Student: How does an antibody grip a site where acidic side chains, which are costly to pull out of water, lie beside small hydrophobic groups and exposed backbone? The target is the sulfur carrier protein ThiS from Alphaproteobacteria.

Its sequence is: MSATISVNGLQKAATATTVFDLLREESIDPGARFLAVAINGTVVPRSKWDGAQINPGDDIEIVSAAPGG

The starting Fv is: VH: EVQLVQSGAEVKKPGESLKISCKGSGYTFTLYKIGWVRQMPGKGLEWMGYITVDSGKPRYSEKFKVQVTISADKSISTAYLQWSSLKASDTAMYYCARYDNLPFLSSALAVWGQGTLVTVSS VL: DIVMTQTPLSLSVTPGQPASISCRSSQSVEEDFGFNYLHWYLQKPGQSPQLLIYEASNRFSGVPDRFSGSGSGTDFTLKISRVEAEDVGVYYCMQKFQAPTTFGQGTKVEIK

In silico complex, binder last:
């Protein structure tokens, strides 16, 4: 259990160490325009994704929004 | 139809324990987070915390962190809010609500339970 | 914690007239690419809150088009173009940009 995180409500192995690494593991383009990430209910700005640490037990939300929405 | 049905009203005395429930139906319970919101009499809404049902891991507002326990039982699609020792100041309406887990930026509380009134008095 | 401040706290409206509610956050709730983590709820008398507007300006399913949301960053507005009797209740803004999630203190809307 200590080696897992939650991504969009579902458990996943805790292999990524940063938000950027997690996006790559999920095959998500970190340059995508309508992409947002939150850790434990707090939005992580895109400028901090390569340094934002992901720890075991973290709750990660990766969300895309419709344009203009 | 997606629903959250909460347990009935409670009248308790200070120092008693209490566990109230929130049963989800009409959707796959483990795919969503359940949040809890307090509304004291005549007051506004206060966010208490949530649970990621799949992992069973709760997270709390700092204000409520040591006052309540949030948990869930996946086998019966039910989330819980519990107190080990109630105080008169716990008198309030308590709502459960489901977070939207769609790919949009809609971490809003879209589906609400009917509320559980908890009255704590001597 | 991000403090959400609503004005007015109470509003009495003649049926058919417009209403406007302001919500101001103590710091920006806007993500770098313009997404606003700001939602509006209505709690009708004796009922649970219901979602009206998500991400500042999007009407939730089933919400009449007389409701509209606007704003960005720290300043947000909910408008009701023509108030109806069923619109009576308390309106809350909520941010989910930064834990803990916080609500405004509410705006009570009544019919004259």

Tutor: We can compare variants, each against its parent, meaning the best design so far. All structures and binding outcomes here are predicted by a model, not measured. HC and LC mark the antibody's heavy and light chains, residues without a chain label belong to ThiS, and numbering is sequential along each chain.

Student: What does HC D54G/L105F do?

Tutor: HC D54, in CDR-H2, touches L10 and hydrogen-bonds to the Q11 backbone, while HC L105, in CDR-H3, rests against A36 and V63. The variant is a poorer predicted binder, so the parent stays. No reliable pose emerges. Glycine may loosen the loop, or phenylalanine may crowd the strands, but the edits cannot be separated.

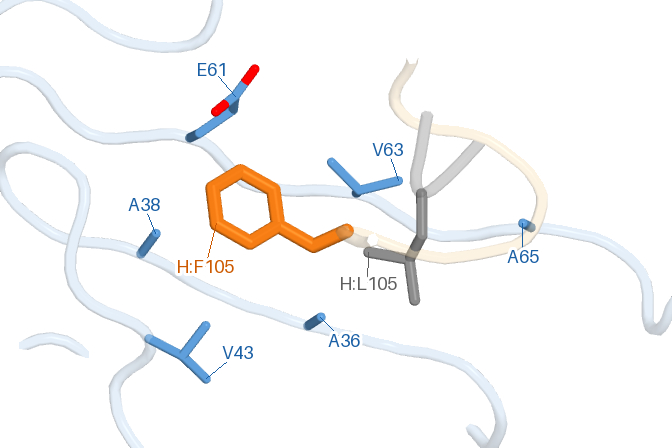
HC L105F near A36, V63 and A65, with the old side chain gray, the new one orange and target residues blue. Dashes in these pictures mark polar contacts in a single prediction; the description keeps to bonds found in a majority of the models.

Student: And HC N101Y, in CDR-H3?

Tutor: The asparagine only grazes N8 and E61. The predicted effect is positive, and the edit is carried forward. Tyrosine lies against N8, and LC K96 gains a salt bridge to E61. The larger side chain probably fills a gap and helps settle its neighbours around that acid.

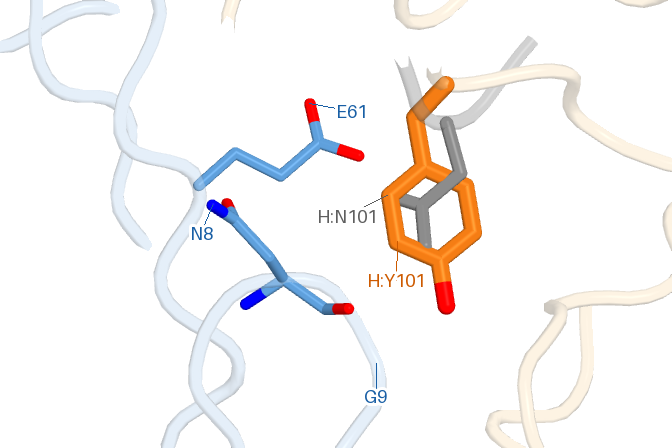
HC N101Y beside target N8, G9 and E61.

Student: HC T52, in CDR-H2, sits against G9. What about HC T52V?

Tutor: That is predicted to be helpful and joins the parent. Valine keeps G9 and also meets D59. It replaces a hydroxyl with a methyl at nearly the same size, which may suit a sheltered spot where the hydroxyl lacks a partner.

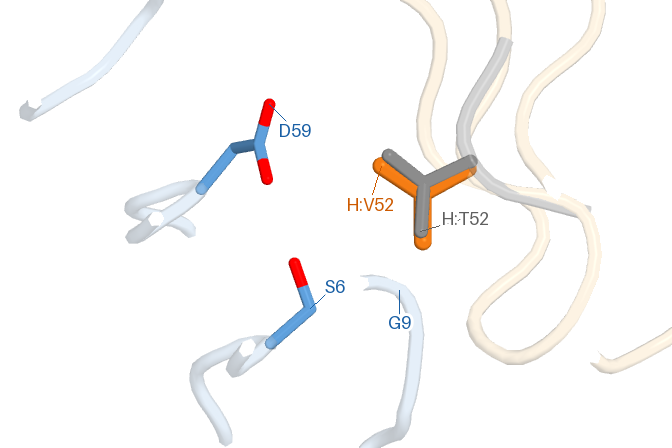
HC T52V with target S6, G9 and D59.

Student: How does LC F33I fare?

Tutor: This CDR-L1 phenylalanine leans on R46, in a target helix. Predicted binding is about the same, so the parent keeps phenylalanine. Isoleucine touches the target's F34 instead, perhaps trading one contact for another of similar worth.

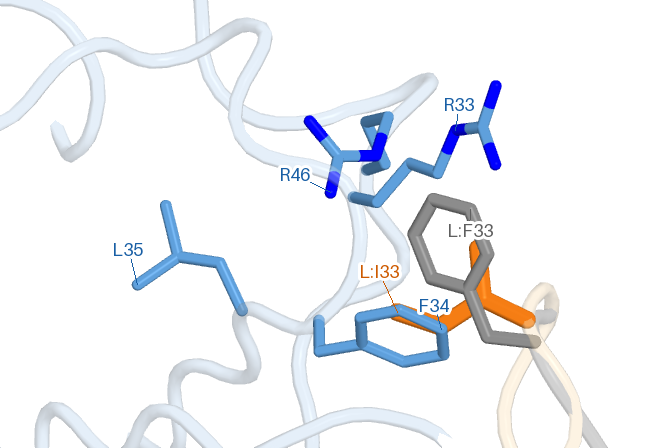
LC F33I among target R33, F34, L35 and R46.

Student: What happens with HC D54H/Y101L?

Tutor: In the parent, HC D54 contacts L10 and Q11 and bonds to the Q11 backbone. HC Y101 contacts N8 and E61 and bonds to the N8 backbone. The predicted loss is large, and neither edit is kept. The variant cannot be placed with confidence. Both hydrogen bonds are plausibly at risk, though each edit's share is unknown.

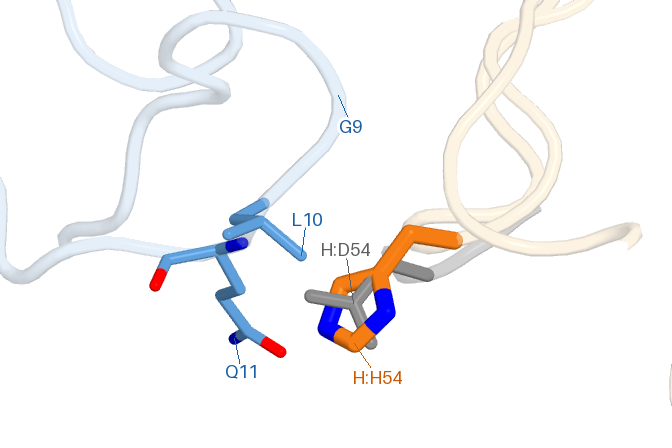
HC D54H near target G9, L10 and Q11.

Student: And HC D54E alone, at that same contact with L10 and Q11?

Tutor: The predicted effect is negative, so aspartate stays. Glutamate still touches both residues but loses the bond to the Q11 backbone. Since the charge is unchanged, the likely issue is reach: an extra methylene moves the carboxylate out of position.

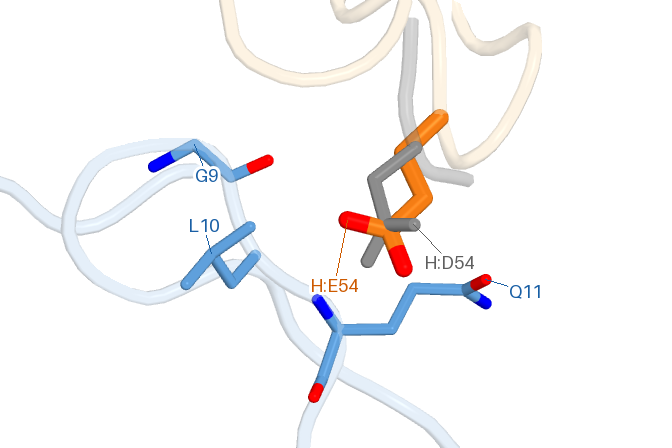
HC D54E alongside target G9, L10 and Q11.

Student: What of HC K33N, in CDR-H1?

Tutor: The lysine forms salt bridges with D59 and E61. This variant is a far poorer predicted binder and is set aside. Asparagine merely brushes G9 and D59. Being short and neutral, it presumably leaves those acids partly buried with too little compensating charge.

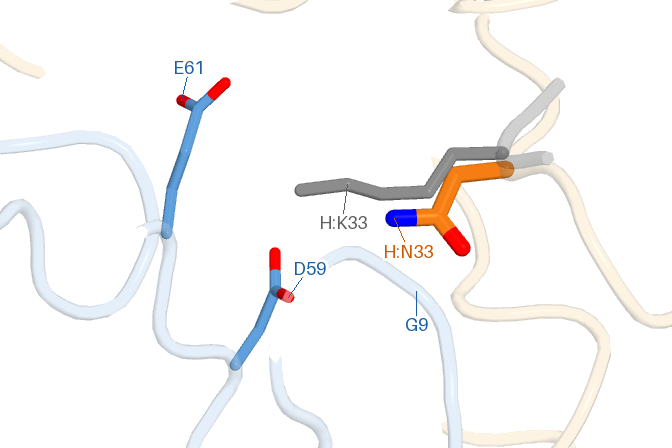
HC K33N with target G9, D59 and E61.

Student: LC Y37, in CDR-L1, touches V43. What does LC Y37F change?

Tutor: It is predicted to be harmless here, though with no advantage, and is not adopted. Phenylalanine contacts V43 and A36, while LC D32 loses touch with P45. In this parent, the ring seems sufficient without its hydroxyl.

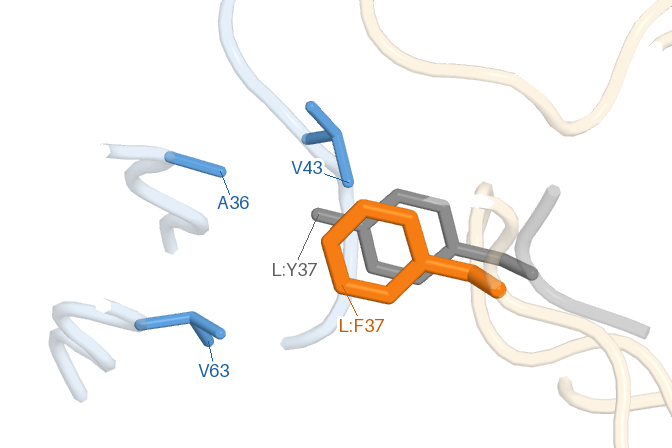
LC Y37F near target A36, V43 and V63.

Student: How about HC K57L together with LC E31N?

Tutor: HC K57, in CDR-H2, lies against G57, and LC E31, in CDR-L1, scarcely reaches V43. The pair gives a predicted gain and both are kept. The new residues make much the same contacts, while LC F33 shifts from R46 to F34. Shedding charges that form no salt bridge with the target may make burial cheaper, but neither edit can be credited alone.

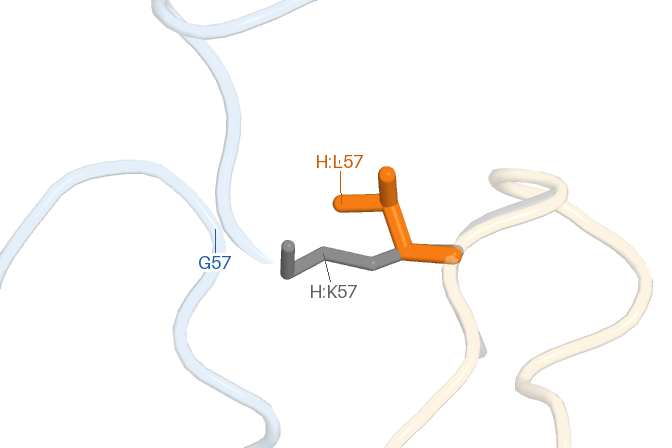
HC K57L beside target G57.

Student: What follows from LC A99G, in CDR-L3?

Tutor: Alanine nestles against G41, and its backbone hydrogen-bonds to the G41 backbone and to T42. The edit is predicted to be very harmful, so alanine remains. There is no dependable pose to inspect. Glycine could make the same backbone bonds, so I suspect the methyl matters for fit or for restraining the loop.

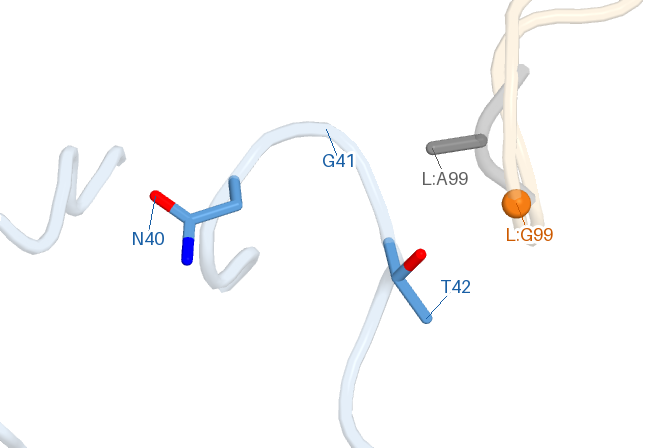
LC A99G with target N40, G41 and T42.

Student: And HC V52T combined with LC Y37F?

Tutor: HC V52 touches G9 and D59, and LC Y37 touches V43. The result is a predicted loss, leaving the parent unchanged. Phenylalanine retains V43, but threonine loses D59. Nearby, HC Y101 switches its hydrogen bond from the G9 backbone to E61, and HC S106 loses its bond to E61. This fits the earlier preference for valine, although the LC edit may contribute.

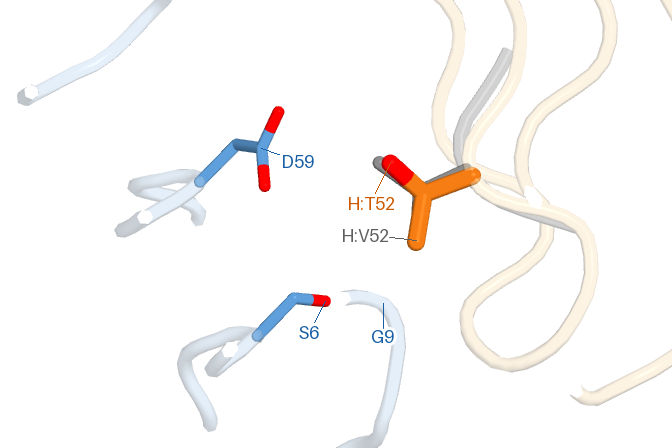
HC V52T near target S6, G9 and D59.

Student: What does HC R59T do?

Tutor: This CDR-H2 arginine hydrogen-bonds to N40 and the G57 backbone and forms a salt bridge with D58. The predicted effect is strongly negative, and arginine stays. Threonine makes only glancing contact with N40. It probably lacks the length and charge to tie these target loops together.

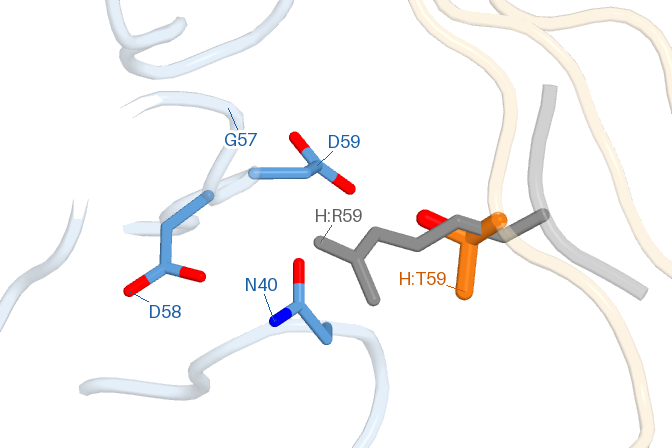
HC R59T among target N40, G57, D58 and D59.

Student: What about HC L105I with LC F97Y?

Tutor: HC L105 now rests on A65. LC F97, in CDR-L3, lies against V43 and pairs with it backbone to backbone. The variant is a better predicted binder and becomes the parent. Tyrosine preserves those V43 interactions, while isoleucine only skims A36, V63 and A65. LC F33 gains A36, and LC F35 moves from F34 to A65. The edited residues' own contacts do not explain the gain, which may come from their neighbours repacking.

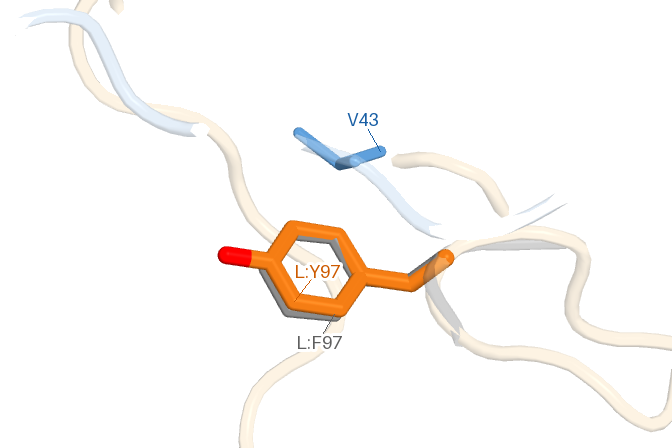
LC F97Y beside target V43.

Student: How does LC Y37F fare in this parent?

Tutor: The tyrosine still sits against V43. This time the edit is predicted to be harmful, and it is left out. Phenylalanine holds V43, but LC F33 loses A36, even as contacts appear elsewhere, including HC F104 with A65. No clear cause stands out. Given the earlier neutral result, the hydroxyl's value seems to depend on the surrounding residues.

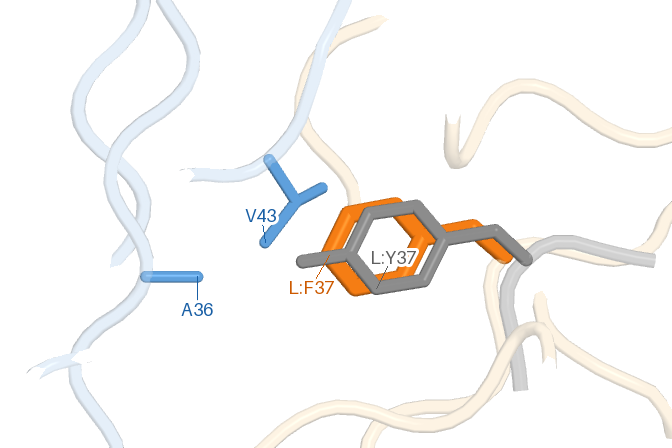
LC Y37F with target A36 and V43.

Student: LC F35, in CDR-L1, contacts A65. What happens with LC F35L?

Tutor: It brings a predicted loss, so phenylalanine is retained. Leucine finds no lasting hold on the target, and the hydrogen bonds from HC Y101 to the G9 backbone and HC S106 to E61 disappear. The ring's reach may help seat the whole Fv.

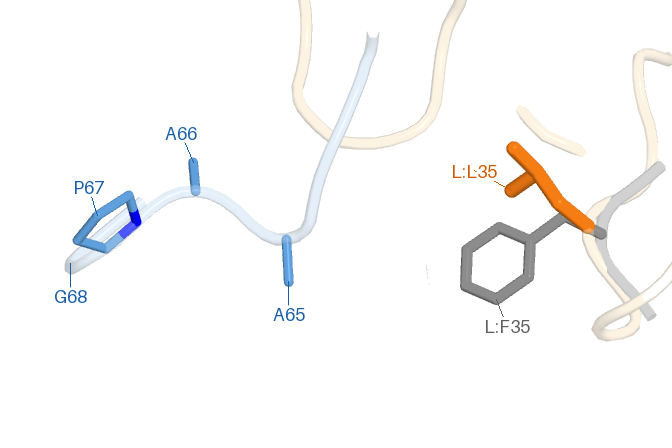
LC F35L near target A65, A66, P67 and G68.

Student: And LC Y97D/Q98M?

Tutor: LC Y97 has its contact and backbone pairing with V43, while LC Q98 lightly touches G41 and T42. This is a much poorer predicted binder and is dropped. Its pose is uncertain. Putting a carboxylate against hydrophobic V43 is a plausible cost, but methionine's part is not isolated.

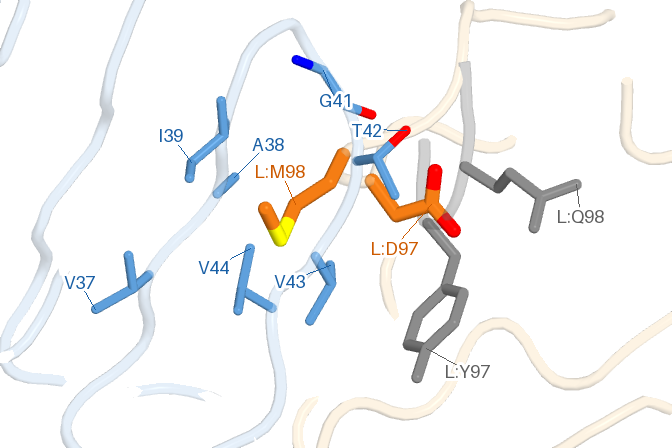
LC Y97D/Q98M laid onto the parent's pose, near target G41, T42 and V43.

Student: What comes of HC Y50H with LC D32Y?

Tutor: HC Y50, in CDR-H2, both presses against D59 and hydrogen-bonds to it. LC D32, in CDR-L1, bonds to the R46 backbone. A large predicted loss follows, and the parent stands. Histidine keeps the D59 bond but not the packing. The new tyrosine bonds to the L35 backbone and to R46, which it also lies against. Poorer cover of D59 or awkward bulk near R46 might outweigh these additions, but the contacts do not settle it.

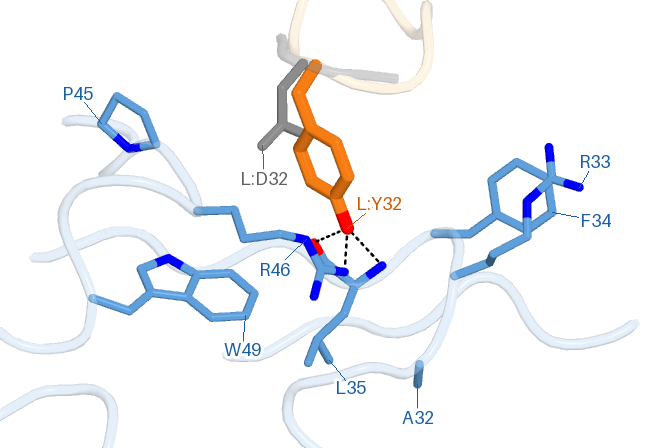
LC D32Y among target F34, L35, P45 and R46.

Student: Which design ranks highest overall?

Tutor: The one carrying HC T52V/K57L/N101Y/L105I and LC E31N/F97Y. It is a far better predicted binder than the start, with a confidently modelled interface.

Its sequence is: VH: EVQLVQSGAEVKKPGESLKISCKGSGYTFTLYKIGWVRQMPGKGLEWMGYIVVDSGLPRYSEKFKVQVTISADKSISTAYLQWSSLKASDTAMYYCARYDYLPFISSALAVWGQGTLVTVSS VL: DIVMTQTPLSLSVTPGQPASISCRSSQSVENDFGFNYLHWYLQKPGQSPQLLIYEASNRFSGVPDRFSGSGSGTDFTLKISRVEAEDVGVYYCMQKYQAPTTFGQGTKVEIK

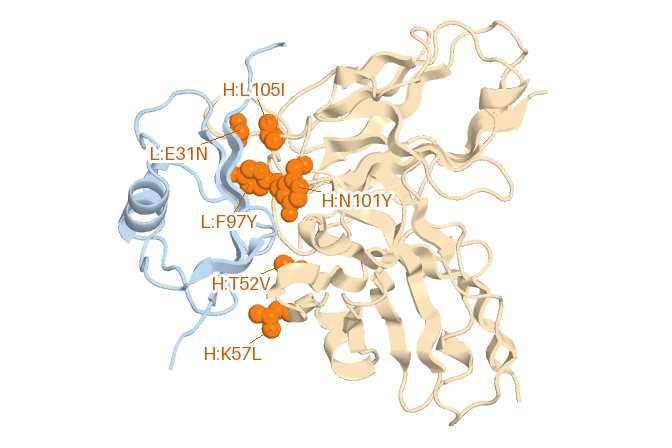
The whole final complex, with the target pale blue, the binder pale orange and side chains that differ from the start as orange spheres.

Student: So what does this target want from a binder?

Tutor: The predictions favor long, positive side chains facing its acids: HC K33 at D59 and E61, HC R59 at D58, and LC K96 at E61. Around them, they favor tyrosine at HC 101 against the N8 loop, valine at HC 52 over G9 and D59, and the short aspartate at HC 54 for the Q11 backbone. HC Y50, HC S106 and HC S107 add hydrogen bonds to the acids.

On the light chain, they favor backbone pairing from LC Y97 and LC A99 to V43 and G41, with aromatic rings over the hydrophobic surface: LC F35 on A65, and LC Y37 and LC Y97 on V43. The edits at HC 57, HC 105, LC 31 and LC 97 are supported only as pairs.

They argue against trading HC K33 or HC R59 for short neutral residues, lengthening HC D54, putting glycine at LC 99 or shrinking LC F35 to leucine. Even an edit that looks harmless in one parent, such as LC Y37F, can carry a predicted cost in another.